Fitting a nanobody to a phage tail fiber protein

A surface that mixes greasy side chains with exposed backbone and charged groups poses a chemical problem: a binder has to cover the nonpolar parts while compensating any polar group it takes away from water. The target here, a phage tail fiber protein from Nocardiaceae, spreads such a surface across a helix, strands and loops. All structures and outcomes below are computed rather than measured, and real binding may differ.

The target, possibly one domain of the full protein: MAIATTGLKNTMCDAYKGAGTWLSLHTSSPGSTGANEATGGSPAYARKQTTWGTSSGGAVTGTSVTFDVAAGTYTHWGLWTASSGGTYLDGGALSASQSPGAQSQIVAPITYTQT

The starting nanobody: QVQLVESGGGPVEAGGSLRLSCAASGRTSDIFLMAWFRQAPGKEREFLSVLMWRAGSTSIADSVKGRFTMSRDPAKITVYLQMNGLKPEDTAVYYCAAELFTDDGPRVFSEESLDWGQGTQVTVSS

Modelled complex:
């Protein structure tokens, strides 16, 4: 019976969403430092800000964001405290790699779940 | 692995205050979060608070909100639990826990995946 109740899991989600709101895309694993962040393109790649919803059911979902990206392969997402620079907070693999052959857009939903 | 050492427990009169400390060592550069739990005799372990290490944001369980606060000293790689207005019902062993970053995305969080300290006893007399 780890963190058994939904209320306790939601309390942990609240700390997570309080940490940061800026999402990034990466061409390979960000590691523990936020490495391999996307660059380039016209329009240029930039981090996008999500808005976190209410922690519910042991999870919190941020609004989907849309990235402008150059041709390339994008495999991971990241979370940061700022639109540029800042502190790398978390990351993970995308549900599937995205490999646009030309300048494109990638939509990324984000959910944090406490289990 | 991260090794965690709690301190600052002991006897205290009802209405009193204590500050618990938890110093981390080992793979401290990989800490994702630190948390406080407690376990009273005959009860299941209770979550109290969490701190997201890199940002410093905290969240406190409703049962102790307003009386307990969590903070950190990043230079000492230490978290604190400030406990005010203590009641006999707060008598428990208090545990510090940490979860480390995973290299490859979504964290796995369960009591089995945390690194735990050995605990410090708090005894609140009436």
């Amino acid at each position: 019976m780890a963190i058994a109740t939904t209320g306790l899991k939601n309390t942990m989600c609240d700390a997570y969403k309080g940490a940061g709101t800026w999402l990034s895309l990466h061409t390979s694993s960000p590691g523990s430092t936020g490495a391999n962040e996307a660059t380039g393109g016209s329009p240029a790649y930039a981090r996008k800000q999500t808005t976190w919803g209410t922690s519910s059911g042991g999870a919190v979902t941020g609004t989907s964001v849309t990235f402008d990206v150059a041709a390339g392969t994008y495999t991971h997402w990241g979370l940061w405290t700022a639109s540029s620079g800042g502190t790398y907070l978390d990351g993970g693999a995308l549900s599937a790699s995205q490999s646009p052959g030309a300048q494109s857009q990638i939509v990324a939903p984000i959910t944090y779940t406490q289990t | 692995q991260v090794q965690l050492v709690e301190s600052g427990g002991g006897p205290v009169e009802a209405g009193g205050s204590l500050r618990l400390s938890c110093a981390a060592s080992g793979r401290t550069s990989d800490i994702f979060l630190m948390a406080w739990f407690r376990q009273a005799p005959g009860k299941e372990r209770e979550f109290l608070s969490v701190l997201m290490w890199r940002a410093g944001s905290t969240s406190i369980a409703d049962s102790v909100k307003g009386r307990f606060t969590m903070s950190r000293d990043p230079a000492k790689i230490t978290v604190y639990l400030q406990m005010n207005g203590l009641k006999p019902e707060d008598t428990a062993v208090y545990y510090c826990a940490a979860e480390l970053f995973t290299d490859d995305g979504p964290r796995v969080f369960s009591e089995e995946s945390l690194d735990w300290g050995q605990g410090t006893q708090v005894t609140v007399s009436s």

Numbering runs sequentially along each chain. At the start, the binder's CDR2 loop and nearby framework lie against the target helix from Leu8 to Ala19, while CDR3 reaches target Asp90 and Tyr112. Each candidate makes substitutions in the best binder so far, the current lead.

The first candidate is Ser59Asp, in CDR2. The serine hydrogen-bonds to the backbone of target Thr11 and rests against Thr11 and Ala15. In silico, the substitution should sharply lower affinity. No reliable bound structure emerges, perhaps because a carboxylate is costly to bury against the helix.

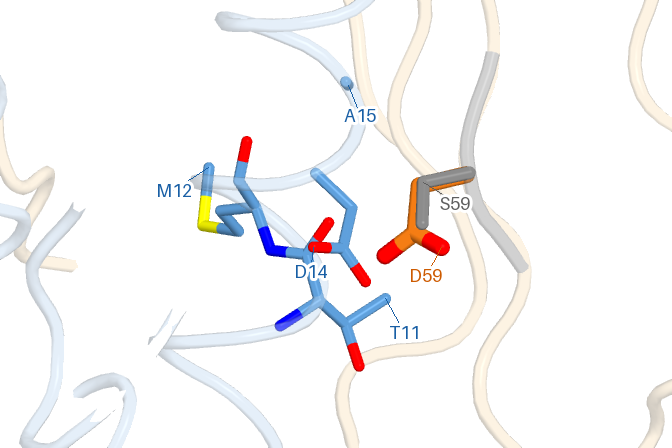
Ser59Asp laid onto the earlier design's pose, with the old side chain gray, the new one orange and target Thr11, Met12, Asp14 and Ala15 blue. Throughout, dashed lines are the polar contacts of just the one model drawn; the text follows the consensus of the predictions, so the two can differ.

Asp103Pro, Gly105Ser and Arg107Asn come together in CDR3. Asp103 grazes target Ser29, Gly105 skims target Gly92 and Ala93, and Arg107 leans on target Tyr112. Scoring suggests much better binding, and this candidate becomes the current lead. Pro103 meets target Gly31, Ser105 stays peripheral, and Asn107 hydrogen-bonds to target Asp90 through both backbone and side chain. Binder Asp104 also gains a hydrogen bond to target Ser29. A stiffer, better anchored loop could explain the gain, but no single substitution can take the credit.

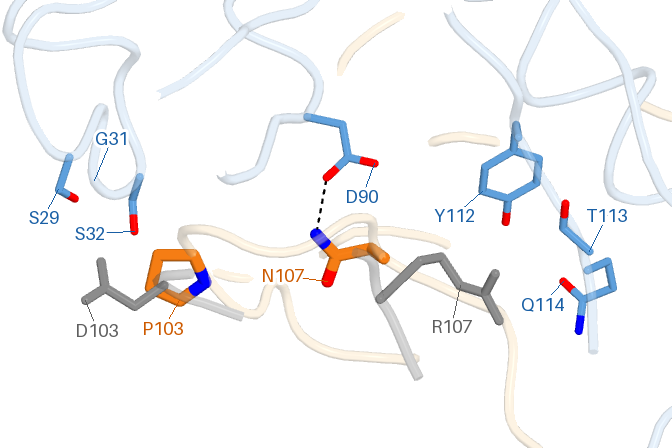
Arg107Asn and Asp103Pro with target Ser29, Gly31, Asp90 and Tyr112.

Phe101Asn replaces a CDR3 ring that lies against target Ser32, Tyr88 and Asp90. The predicted consequence is that binding worsens greatly. The complex can no longer be modelled with confidence, suggesting that a small amide cannot stand in for the ring's broad face.

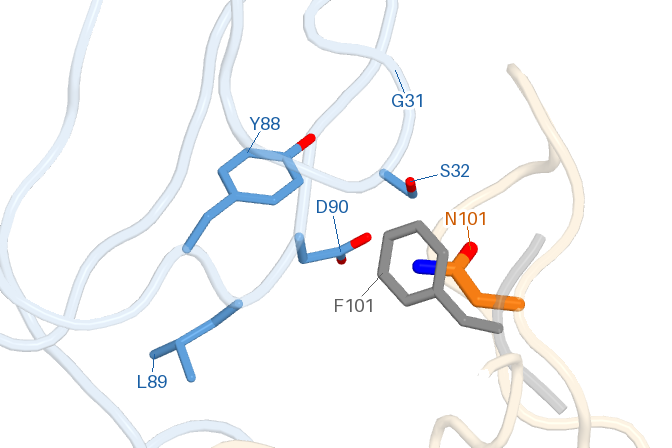
Phe101Asn with target Ser32, Tyr88, Leu89 and Asp90.

Asn107His changes the residue that hydrogen-bonds to target Asp90. In silico, affinity should fall steeply. Histidine keeps the backbone bond but loses the side-chain one, so asparagine's amide probably has a reach and angle that suit this carboxylate.

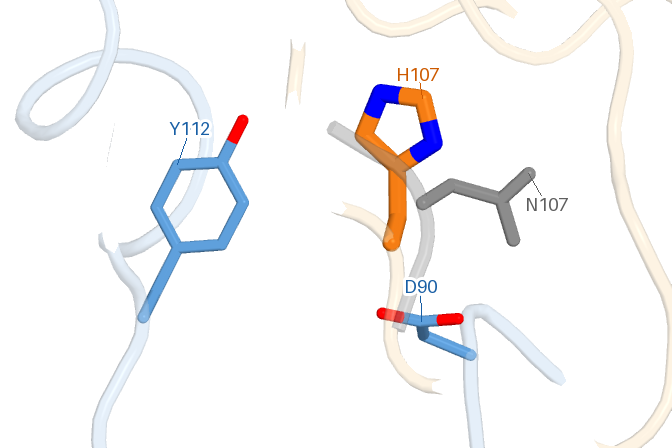
Asn107His with target Asp90 and Tyr112.

In CDR2, Ser57Gly alters a serine that bonds to the backbone of target Ala15 and touches Gly18. Scoring suggests poorer binding. Glycine makes no lasting contact, and binder Met52 loses touch with target Ala19. A side chain here seems to help seat the loop on the helix.

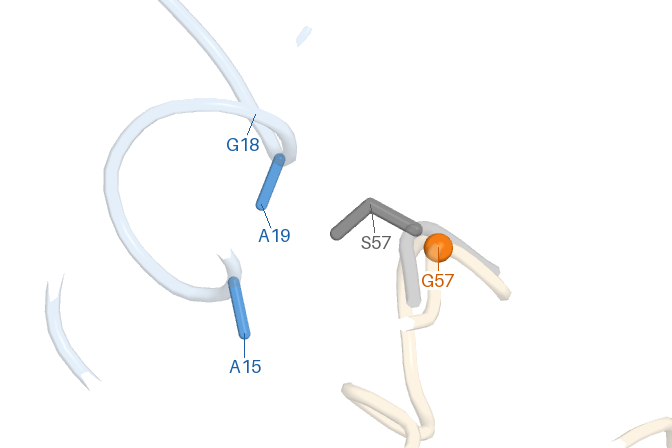
Ser57Gly with target Ala15, Gly18 and Ala19.

Nearby, Ala55Tyr replaces a methyl group resting on target Ala19. The expected result is weaker binding. Tyrosine reaches target Gly18 and Thr81 as well as Ala19, but binder Met52 loses its own contact with Ala19. The ring may win its contacts at a neighbor's expense.

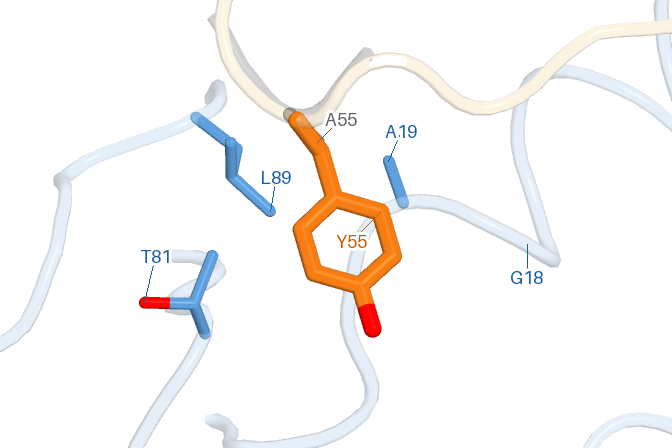
Ala55Tyr with target Gly18, Ala19 and Thr81.

The next candidate combines Ala55Val, Phe101His and Asp104Thr. Ala55 touches target Ala19, Phe101 covers target Ser32, Tyr88 and Asp90, and Asp104 bonds to target Ser29 while contacting His76. In silico, the trio should greatly reduce affinity. No dependable pose results. Losing Phe101 is a plausible cause, given the asparagine result there, but the effects cannot be separated.

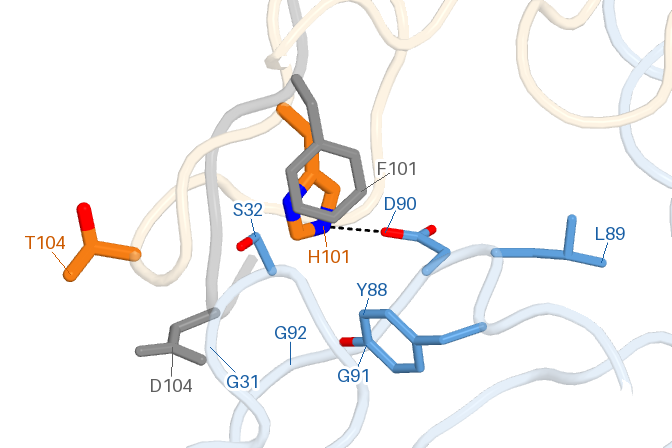
Phe101His and Asp104Thr with target Gly31, Ser32, Tyr88 and Asp90.

Asp104Phe changes only the acid beside target Ser29 and His76. Scoring points to much poorer binding. The ring finds no steady partner, and binder Asn107 loses its backbone bond to target Asp90, among other lost contacts. A large nonpolar group here may unsettle the rest of CDR3.

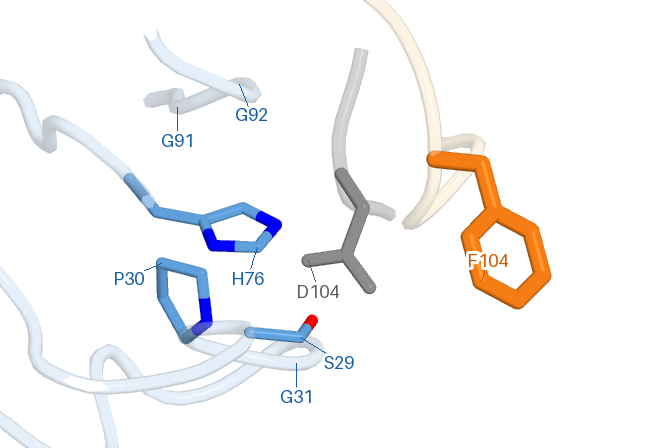
Asp104Phe with target Ser29, Pro30, Gly31 and His76.

In CDR1, Phe32Ile swaps the ring lying on target Tyr16 for a branched side chain. Binding is predicted to suffer badly, and the binder's placement becomes uncertain. Since isoleucine is also hydrophobic, the ring's flat shape or reach probably matters.

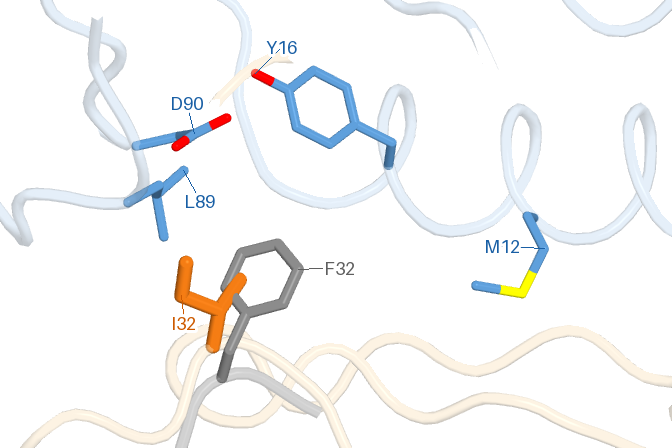
Phe32Ile with target Met12, Tyr16, Leu89 and Asp90.

Ala55Phe returns to the methyl group on target Ala19. In silico, it should lower affinity. Like tyrosine, phenylalanine adds target Gly18 and Thr81 while binder Met52 loses target Ala19. Binder Arg54 also comes away from target Thr87. The similar result for both rings implicates bulk more than tyrosine's hydroxyl.

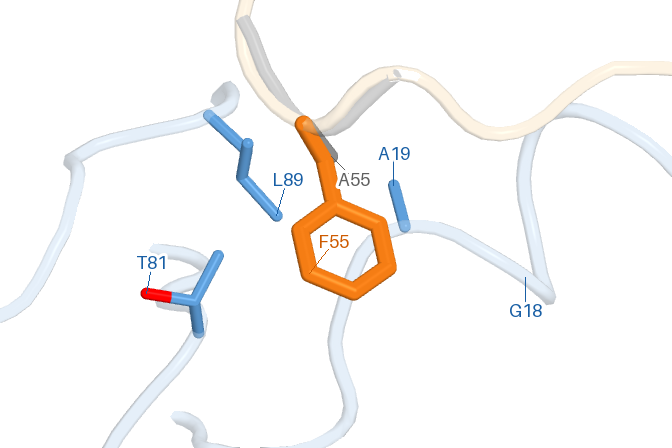
Ala55Phe with target Gly18, Ala19 and Thr81.

Asp104Ile puts a branched hydrocarbon where the acid meets target Ser29 and His76. Scoring suggests far weaker binding, with no trustworthy bound arrangement. Together with the phenylalanine result, this implies that the position is poorly suited to greasy side chains.

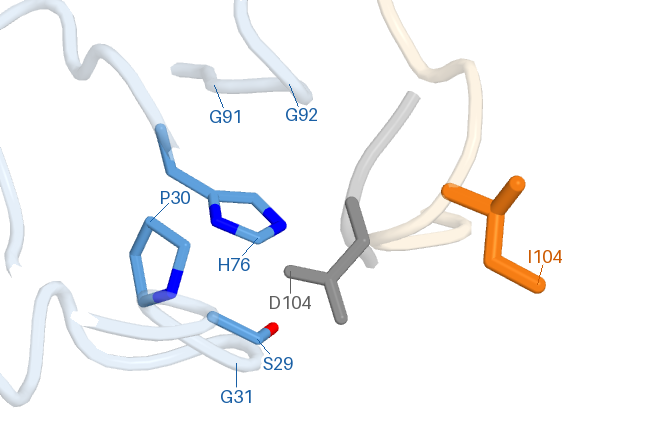
Asp104Ile with target Ser29, Pro30, Gly31 and His76.

Arg54Lys, Asn107Arg and Val108His span CDR2 and CDR3. Arg54 bonds to the backbone of target Ser32 and Tyr88 and lies along Thr87 and Leu89. Binder Asn107 bonds to target Asp90, and binder Val108 touches target Gln114. The computed consequence is a large loss of binding. Lys54 keeps target Thr87 and Tyr88 but loses Ser32, Arg107 forms a salt bridge with target Asp90, and His108 only brushes target Thr113 and Thr115. The new charge pair apparently cannot offset what the combination gives up.

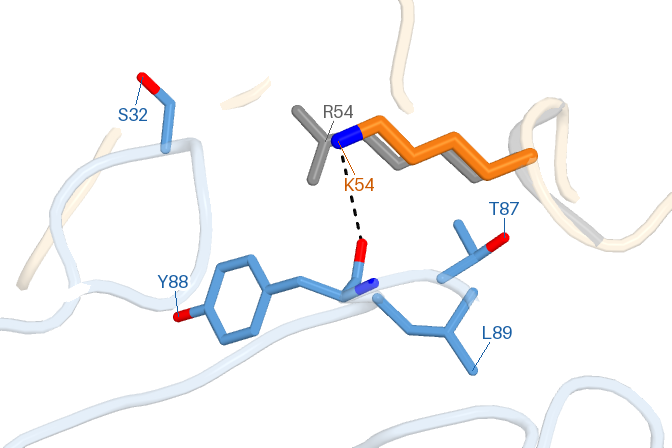
Arg54Lys with target Ser32, Thr87, Tyr88 and Leu89.

Ser105Gly restores the starting residue where serine skims target Asp90, Gly91 and Gly92. In silico, it should raise affinity, and this becomes the current lead. Glycine skims the same stretch. Binder Ser57 gains target Ala19, binder Val108 shifts from target Gln114 to Tyr112, and binder Asp104 lets go of target Ser29. These contacts do not clearly explain the gain, though glycine may let the turn relax.

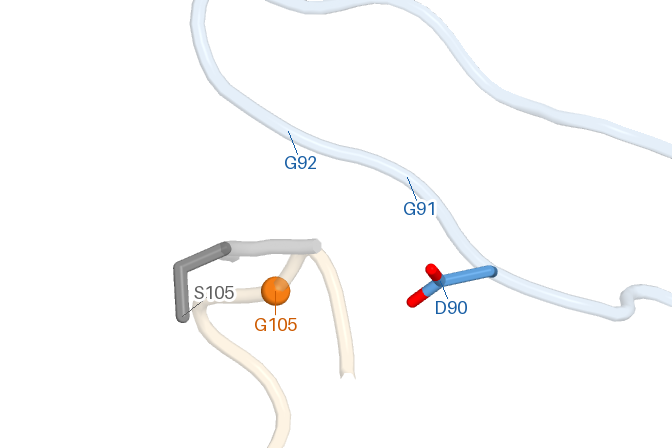
Ser105Gly with target Asp90, Gly91 and Gly92.

Ser57Asn lengthens a side chain that now bonds to the backbone of target Ala15 and Ala19 and rests on Gly18 and Ala19. Scoring suggests better binding, making this the current lead. Asparagine keeps those contacts except the bond to Ala19. Binder Phe37 gains target Ala2, and binder Phe47 and Phe109 gain target Ile3, while some other contacts lapse. The benefit may come from a subtle reseating of the binder.

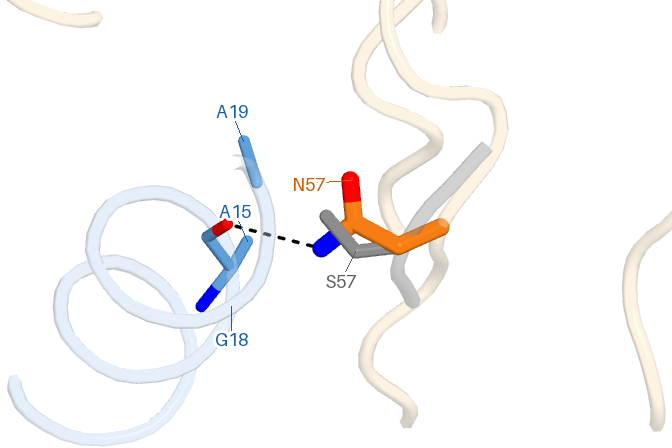
Ser57Asn with target Ala15, Gly18 and Ala19.

Another candidate joins Arg54Trp, Asp104Ser and Gly105Leu. In the current lead, Arg54 bonds to the backbone of target Ser32 and Tyr88, Asp104 again bonds to target Ser29, and Gly105 lies lightly along target Asp90 to Gly92. Binding is expected to worsen severely. No convincing complex forms, and either lost hydrogen bonds or a crowded turn could be responsible.

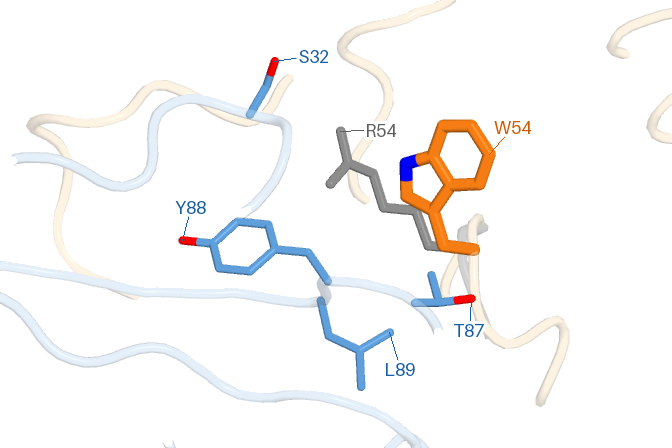
Arg54Trp with target Ser32, Thr87, Tyr88 and Leu89.

Arg54Lys, Asn57Tyr and Gly105Ser alter that same arginine and glycine, plus the asparagine bonded to target Ala15. In silico, they should cut affinity substantially. Lys54 bonds to target Ser32 but not Tyr88, and Tyr57 lies on the helix without its predecessor's hydrogen bond. Ser105 gains a backbone bond to target Gly91, which seems too little to compensate.

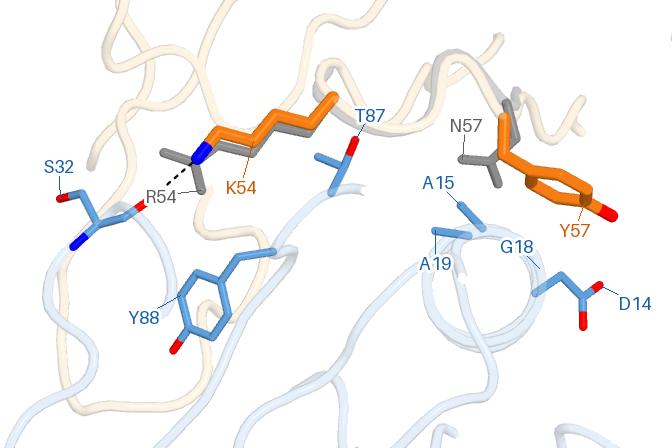
Arg54Lys and Asn57Tyr with target Ala15, Gly18, Ala19, Ser32, Thr87 and Tyr88.

Arg54Trp on its own replaces the arginine that bridges target Ser32 and Tyr88 and leans on Thr87. Scoring suggests much poorer binding. Tryptophan retains only the contact with Thr87. Lysine also fails to span both backbone sites in the combined candidates, so arginine's branched set of hydrogen-bond donors is the likely advantage.

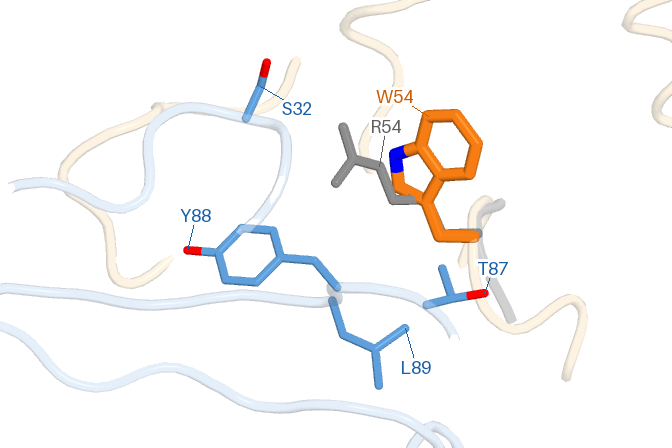
Arg54Trp beside target Ser32, Thr87, Tyr88 and Leu89.

The best design overall carries Ser57Asn, Asp103Pro and Arg107Asn, with position 105 back at glycine. It is predicted to bind much better than the starting nanobody, and its interface is modelled with confidence.

Its sequence: QVQLVESGGGPVEAGGSLRLSCAASGRTSDIFLMAWFRQAPGKEREFLSVLMWRAGNTSIADSVKGRFTMSRDPAKITVYLQMNGLKPEDTAVYYCAAELFTPDGPNVFSEESLDWGQGTQVTVSS

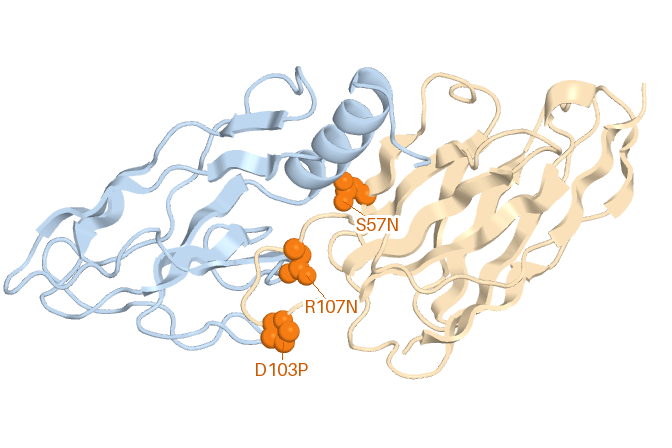
The whole final complex, with the target pale blue, the binder pale orange and the side chains that differ from the start as orange spheres.

Against this target, the predictions favor aromatic packing combined with well-placed hydrogen bonds. Binder Phe32 covers target Tyr16, and binder Phe101 covers target Ser32 and Tyr88 to Asp90. Binder Arg54 bridges the backbone of neighboring target loops, Asn57 and Ser59 hold the helix backbone, and Asn107 engages target Asp90. Binder Phe47, Val50, Met52 and Phe109 add nonpolar packing, though no candidate tests them.

The predictions also favor keeping binder positions 55 and 105 small and 104 as aspartate, alongside Pro103, whose own contribution is never isolated. They argue against rings at 55, an acid at 59, greasy residues at 104, removing the side chain at 57, and giving up the phenylalanines at 32 and 101, the arginine at 54 or the asparagine at 107.